Q: What is the target, and where does the binder sit?

A: It is profilin, an actin-binding protein, from Parachela. The binder is a nanobody that lies against helices near the two ends of the profilin chain and an adjoining loop. All structures and binding outcomes here are predictions, with no affinity measurements behind them.

Q: The target sequence is MSWQDYVNNNLLGTGTCTGAAIAGHDGNIWAEGGDIAGRVTQAELTKISNAFNDPSGFQADGVRIGGDRYIYLTSDGTVMRIKKGAGGAIIVKTGQAIILATYNDTIQPGQCSVVVEKLGDYLKSVGY

The starting nanobody is EVQLVESGGGLVQAGGSLRLSCVASGITISDDILAWYRQPPGNERDWVATIAEDFLNYADSVKGRFTVSRDNAKNTLYLQMNSLEPEDTATYYCWDFLTQIWGQGTLVTVSS

Modelled complex:
């Protein structure tokens, strides 16, 4: 299975996400798709990865994805939740990866969270 | 080993109905995320519907016409397709979220 298959099938193909990316903790993008493909940057993903340890900058300044500003809501060290209007994003940090998924106002945030967290749990179980 | 086997495809007139089945072995579907996809002739595979413990989602093109369900006792996923249109003609595949296993597909042909 390729990283692009995870983005295409497990995230975008479930009807719960409008954009997705999987990257290393250094922000290097392994795969991307949907409304953030070609827009989300390594610099943005690196900031997100580091913020799991210290979200204070995000609490003050918000979170940038593809240049769009999201309001930081919460994180628990493994799952980060952010909002842009009625949409938002769910981010999961694993041992080696960051899984980012965006959703719009037609999607319940909890549905997006279920698929992102289940993929994250799987990747952790197989060493990522 | 995980296997998914689709059945129930066939030739049907526009406006008709079919129910597809996907029998799973090697996994228990009650706690799983499963989906139906379809591949129209000469085209890429398109997502149709997803079923999880907590939610159901449908592609806009099938909302109100298709219903996904499962029978945990039979370890079987279903797709009830009503009000079929010629555009629904495709090979239908079931797919398992965690293993990424695809079934072999079942052909649905909708004639006008």
């Amino acid at each position: 299975m390729s990283w692009q298959d995870y983005v295409n099938n497990n995230l975008l193909g479930t009807g719960t996400c409008t954009g997705a990316a999987i990257a290393g903790h250094d922000g290097n993008i392994w795969a991307e798709g949907g409304d953030i493909a070609g827009r989300v940057t390594q610099a943005e993903l690196t900031k997100i990865s580091n913020a799991f340890n210290d979200p204070s900058g995000f609490q003050a300044d918000g979170v940038r994805i593809g240049g769009d500003r999201y309001i930081y809501l919460t994180s628990d060290g493994t799952v980060m939740r952010i909002k842009k209007g009625a949409g938002g994003a769910i981010i999961v940090k694993t041992g080696q990866a960051i899984i980012l998924a965006t959703y719009n106002d037609t999607i319940q945030p909890g549905q997006c969270s279920v698929v992102v967290e289940k993929l994250g749990d799987y990747l952790k179980s197989v060493g990522y | 080993e995980v296997q998914l086997v689709e059945s129930g495809g066939g030739l049907v007139q526009a406006g008709g109905s079919l129910r597809l089945s996907c029998v799973a072995s090697g996994i228990t579907i009650s706690d799983d995320i499963l989906a139906w996809y379809r591949q129209p002739p000469g085209n890429e595979r398109d997502w149709v519907a997803t079923i999880a413990e907590d939610f159901l989602n449908y592609a806009d093109s099938v909302k109100g016409r298709f219903t996904v369900s499962r029978d945990n006792a039979k370890n079987t996923l279903y797709l009830q397709m009503n009000s079929l249109e010629p555009e629904d003609t495709a090979t239908y595949y079931c797919w398992d979220f965690l293993t990424q296993i695809w079934g072999q597909g079942t052909l649905v042909t909708v004639s006008s």

Numbering sequentially along each chain, without an antibody scheme, how do they meet?

A: The binder's CDR3 lies across target Asn10, Thr14 and the helix carrying Val115, Lys118 and Leu119. Its CDR2 and framework hydrogen-bond to the target backbone from Gly13 to Gly15.

Q: The first trial mutates the binder's CDR3 with Phe97Leu. What happens?

A: The variant is predicted to bind worse. Phe97 touches target Asn10, Thr14, Val115, Lys118 and Leu119, and its backbone hydrogen-bonds to Asn10. With leucine, no reliable complex emerges, perhaps because a smaller side chain cannot span that patch.

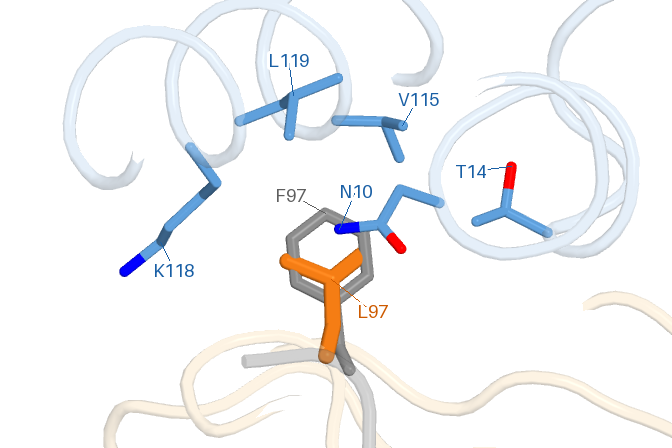
Phe97Leu near target Asn10, Thr14, Val115, Lys118 and Leu119, with the old side chain gray, the new one orange and target residues blue. Each close-up shows one of several predicted models, with close polar atoms joined by dashes; the description keeps to bonds found in a majority of the models.

Q: And Phe97Ile?

A: It is a poorer predicted binder, with an uncertain placement. Isoleucine is also hydrophobic, so greasiness alone seems no substitute for the flat ring.

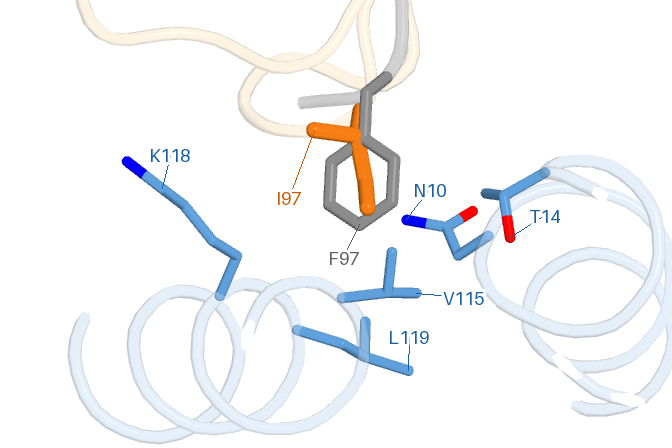
Phe97Ile near target Asn10, Thr14, Val115, Lys118 and Leu119.

Q: What about Asn57Ala + Leu98Trp + Gln100Asn, in CDR2 and CDR3?

A: This is predicted to bind far better and becomes the baseline. Position 57 gives up its hydrogen bond to the backbone of target Gly15. Position 98 exchanges contact with target Lys118 for Tyr122. The shorter Asn100 keeps the contact with target Met1 and the hydrogen bond to Asn10, leaves Tyr6, and adds a bond to Asn9. Binder Ile33 and Trp95 also gain contacts with target Val115 and Thr14, respectively. No single mutation can take the credit.

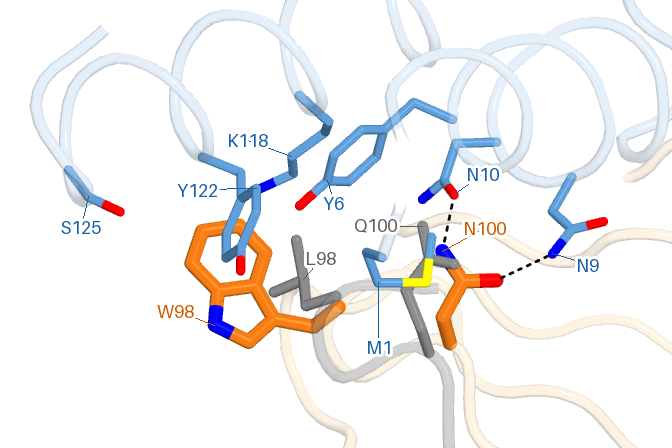
Gln100Asn and Leu98Trp near target Met1, Tyr6, Asn9, Asn10, Lys118 and Tyr122.

Q: How does Asn100Ser fare?

A: It is computed to be strongly unfavorable, and the model cannot settle on a complex. An amide both donates and accepts hydrogen bonds, and serine's short hydroxyl probably cannot bridge target Asn9 and Asn10 in the same way.

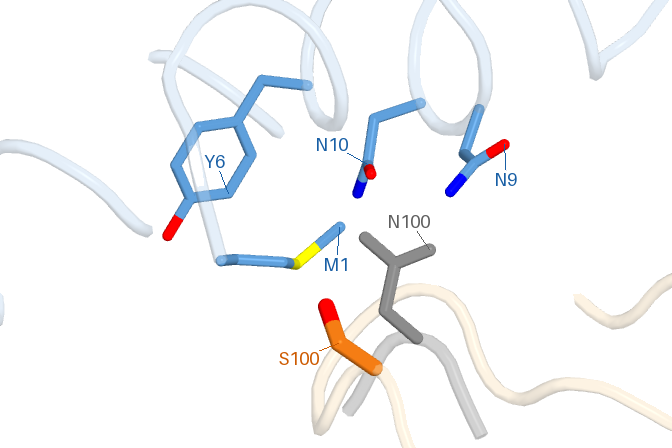
Asn100Ser near target Met1, Tyr6, Asn9 and Asn10.

Q: What does Leu56Ala do in CDR2?

A: It gives a better predicted binder and is carried into the baseline. Both leucine and alanine only graze target Gln111, so the contacts don't explain the gain.

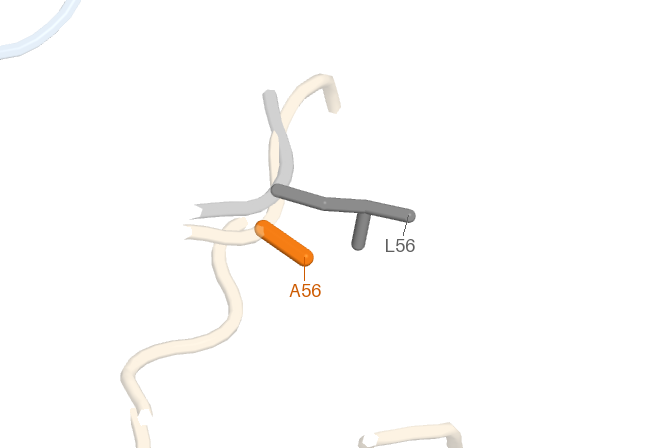
Leu56Ala, with no target residue close enough to be drawn.

Q: And Asp31Tyr + Asp54Trp + Asn100Thr, one in each CDR?

A: The combination is predicted to bind much worse, with no dependable binding mode. In the baseline, Asp31 hydrogen-bonds through its backbone to target Lys118, Asp54 skims Val114, and Asn100 bonds to Asn9 and Asn10. Losing the amide may be enough, but replacing two acids with large rings could also contribute.

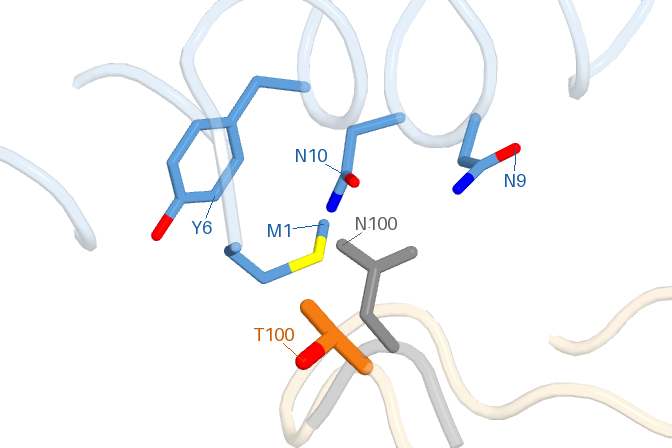
Asn100Thr near target Met1, Tyr6, Asn9 and Asn10.

Q: What comes of Phe55Gly in CDR2?

A: It is a far poorer predicted binder, and its position on the target is unresolved. Phe55 rests against target Thr16, Gln111 and Val114. Glycine has no side chain to cover that surface and may also loosen the loop.

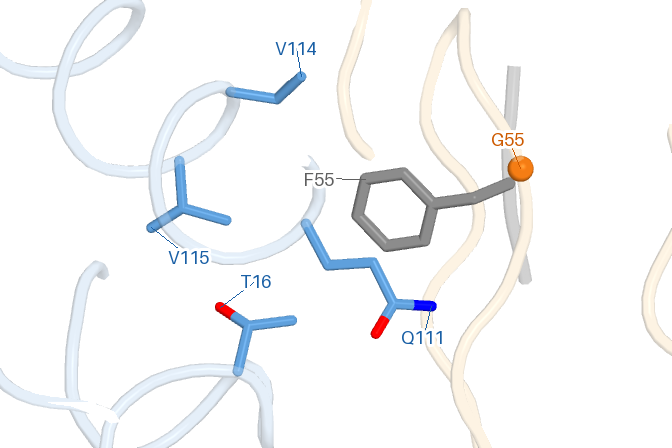
Phe55Gly near target Thr16, Gln111, Val114 and Val115.

Q: How about Ala57Ser?

A: That mutation is computed to be unfavorable. Alanine only brushes target Gln111, while serine brushes Thr14 and Thr16 too but forms no hydrogen bond with them. The cost may come from partly shielding a hydroxyl from water without giving it a partner.

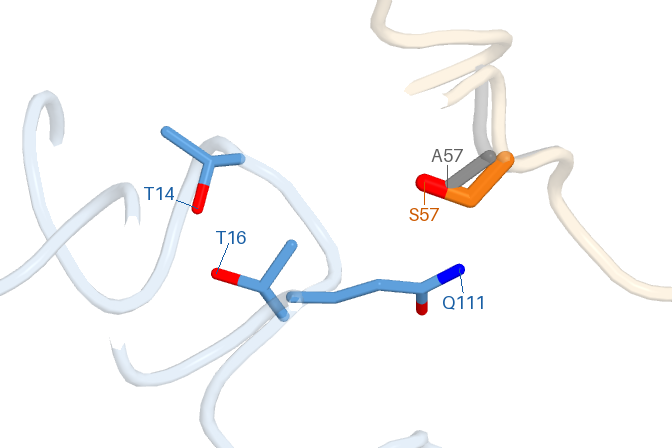
Ala57Ser near target Thr14, Thr16 and Gln111.

Q: What is the result of Asn100Tyr?

A: The design is predicted to bind far worse and has no trustworthy placement. A bulky phenol presumably cannot reproduce the amide's bonds to target Asn9 and Asn10. Like serine, it suggests that having a polar group is not sufficient here.

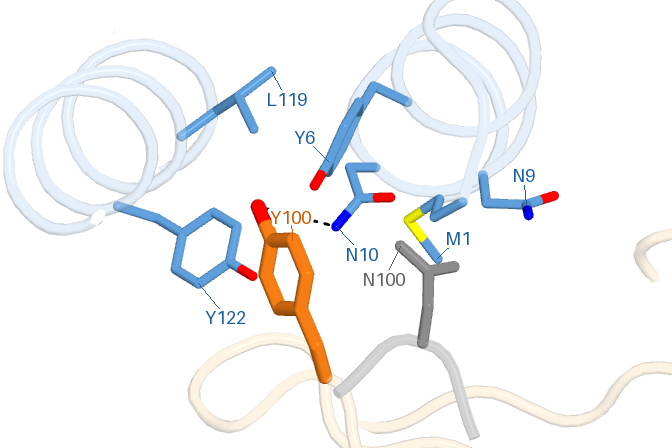
Asn100Tyr near target Met1, Tyr6, Asn9, Asn10, Leu119 and Tyr122.

Q: And Ala52Leu, in CDR2?

A: It is computed to be highly unfavorable. Ala52 makes only glancing contact with target Val114, and leucine yields no convincing complex. The larger side chain may crowd the target helix or its own loop.

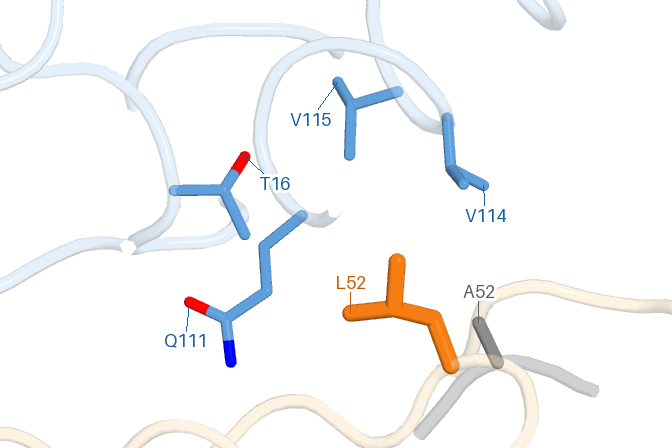
Ala52Leu near target Thr16, Gln111, Val114 and Val115.

Q: Where does Trp98Val lead?

A: It is predicted to bind better, so Val98 joins the baseline. Valine touches target Tyr122 just as tryptophan does, so that contact needs no large ring. Binder Phe97 firms up its contact with target Val115, while binder Tyr37 stops resting against Gly13. The smaller residue may let CDR3 settle more comfortably.

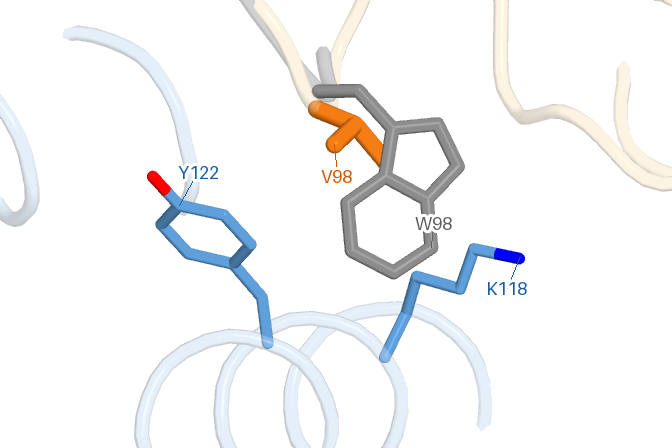
Trp98Val near target Lys118 and Tyr122.

Q: How does Phe97Ile do on this baseline?

A: It is a much poorer predicted binder, again without a credible complex. The accumulated mutations apparently cannot make up for the ring's reach from target Asn10 and Thr14 to Val115, Lys118 and Leu119.

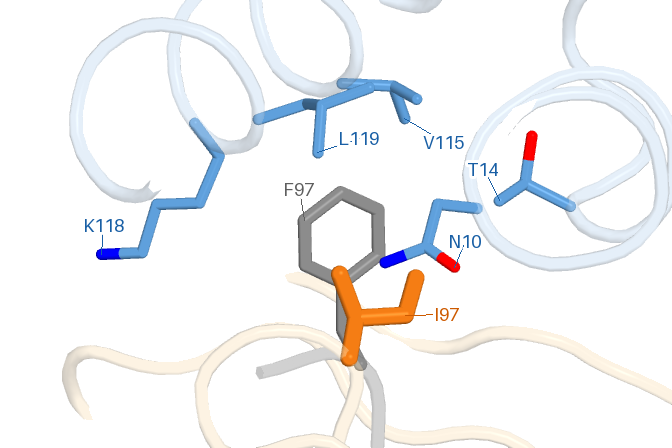
Phe97Ile beside target Asn10, Thr14, Val115, Lys118 and Leu119.

Q: And Phe97Tyr?

A: This is predicted to bind far worse. Tyrosine keeps phenylalanine's contacts and adds hydrogen bonds to the backbone of target Asn10, Val115 and Leu119, but binder Asn100 loses its bond to Asn10. The hydroxyl may be awkward to bury in a snug site, shifting CDR3. Extra hydrogen bonds need not improve a design.

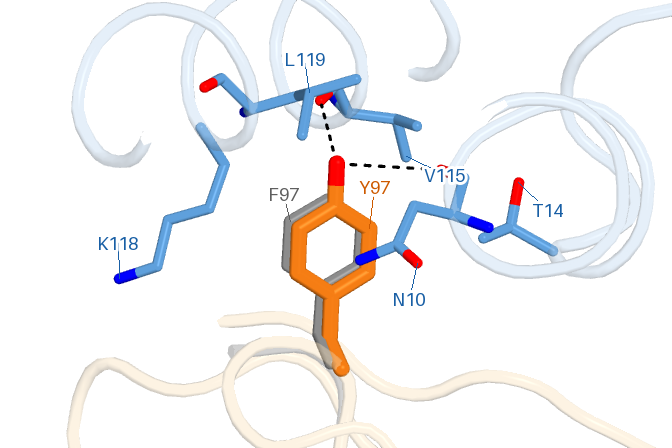
Phe97Tyr near target Asn10, Thr14, Val115, Lys118 and Leu119.

Q: What about Ile33Thr + Ala52Arg + Phe97Ile, across the three CDRs?

A: Together they are computed to be strongly unfavorable, leaving the binding mode uncertain. Threonine adds polarity where Ile33 meets target Val115 and Lys118, and arginine brings bulk and charge near Val114. Phe97Ile is costly by itself, so the effects of the other two are unknown.

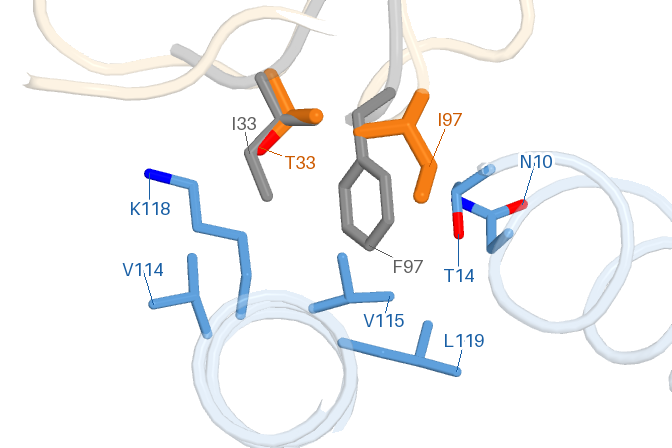
Phe97Ile and Ile33Thr, overlaid on the earlier design's pose, near target Asn10, Thr14, Val114, Val115, Lys118 and Leu119.

Q: How does Phe55Tyr + Phe97Leu + Val98Ala turn out?

A: It is a far poorer predicted binder, with no reliable placement. It adds a hydroxyl to the ring by target Thr16, Gln111 and Val114, removes the ring at 97, and trims the side chain facing target Tyr122. Phe97Leu is a likely contributor, given its earlier result, but the effects cannot be separated.

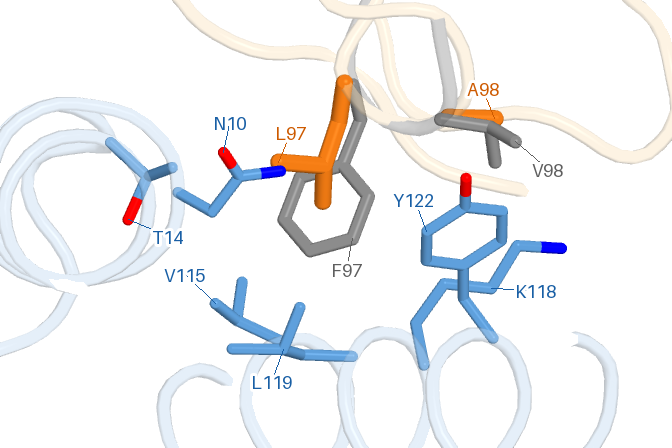
Phe97Leu and Val98Ala, overlaid on the earlier design's pose, near target Asn10, Thr14, Val115, Lys118, Leu119 and Tyr122.

Q: What does Ala56Pro do?

A: It is predicted to bind much worse, and no clear complex forms in the model. Ala56 hardly meets target Gln111, so lost contact explains little. Proline restricts the backbone and lacks an amide hydrogen, which may distort CDR2 next to Phe55.

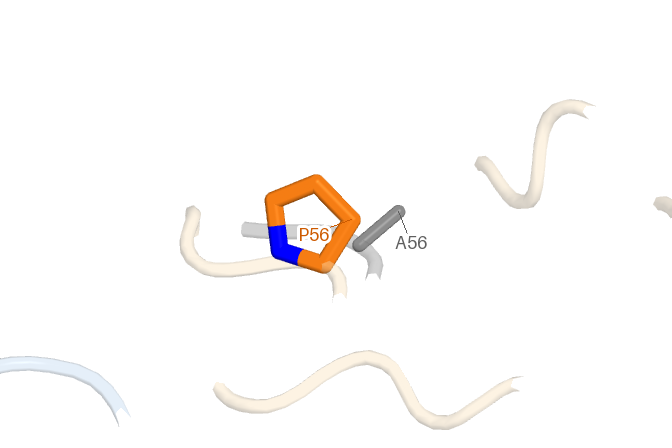
Ala56Pro, with no target residue near enough to be shown.

Q: And Thr50Ser + Phe97Tyr + Asn100Ile?

A: The set is computed to be very unfavorable, with an unresolved placement. Thr50, in CDR2, hydrogen-bonds to the backbone of target Thr14, which serine could in principle also do. Isoleucine's side chain cannot bond to target Asn9 or Asn10, and Phe97Tyr is unfavorable alone, so this says little about position 50.

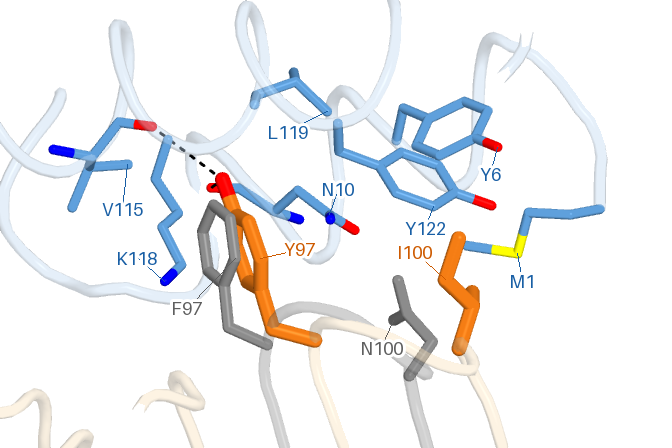
Phe97Tyr and Asn100Ile near target Met1, Tyr6, Asn10, Val115, Lys118, Leu119 and Tyr122.

Q: What happens with Phe55Gly on the current baseline?

A: It is predicted to bind far worse. The ring's contacts with target Thr16, Gln111 and Val114 vanish, and glycine makes no lasting ones. Binder Thr50 gains contact with target Thr14, and the backbone of binder Ala56 bonds to Gln111, but these apparently do not compensate.

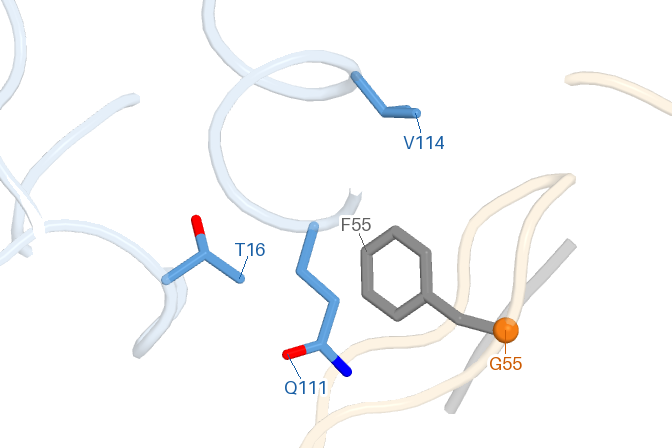
Phe55Gly near target Thr16, Gln111 and Val114.

Q: Which design is best overall?

A: The one carrying Leu56Ala + Asn57Ala + Leu98Val + Gln100Asn relative to the start. It is a far better predicted binder, with a confidently modelled interface.

Its sequence is EVQLVESGGGLVQAGGSLRLSCVASGITISDDILAWYRQPPGNERDWVATIAEDFAAYADSVKGRFTVSRDNAKNTLYLQMNSLEPEDTATYYCWDFVTNIWGQGTLVTVSS

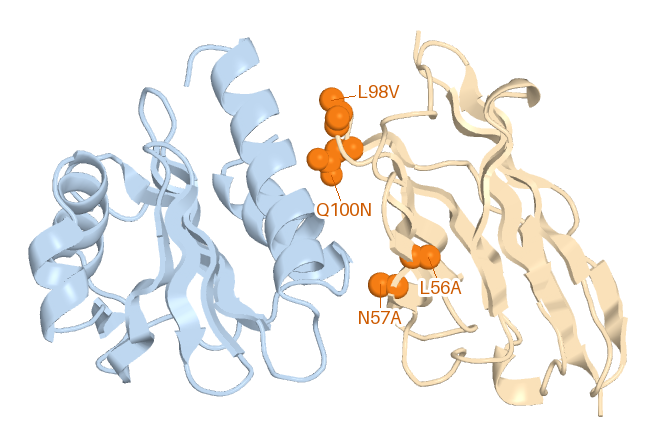
The final complex, with the target pale blue, the binder pale orange and the side chains that differ from the start as orange spheres.

Q: What does this target want from a binder?

A: The predictions favor two phenylalanines and a short amide. Binder Phe97 spans target Asn10, Thr14, Val115, Lys118 and Leu119, Phe55 covers Thr16, Gln111 and Val114, and Asn100 hydrogen-bonds to Asn9 and Asn10. Around them, the predictions favor valine over tryptophan at 98, facing target Tyr122, and alanine at 52, 56 and 57.

Binder Tyr37, Trp47 and Thr50 bond to the backbone of target Gly13 and Thr14, Trp95 lies against Asn9, Asn10 and Thr14, and Asp31 and Ile33 meet Lys118. None of these is tested alone.

The predictions disfavor leucine, isoleucine or tyrosine at 97, glycine at 55, serine or tyrosine at 100, leucine at 52, proline at 56 and serine at 57.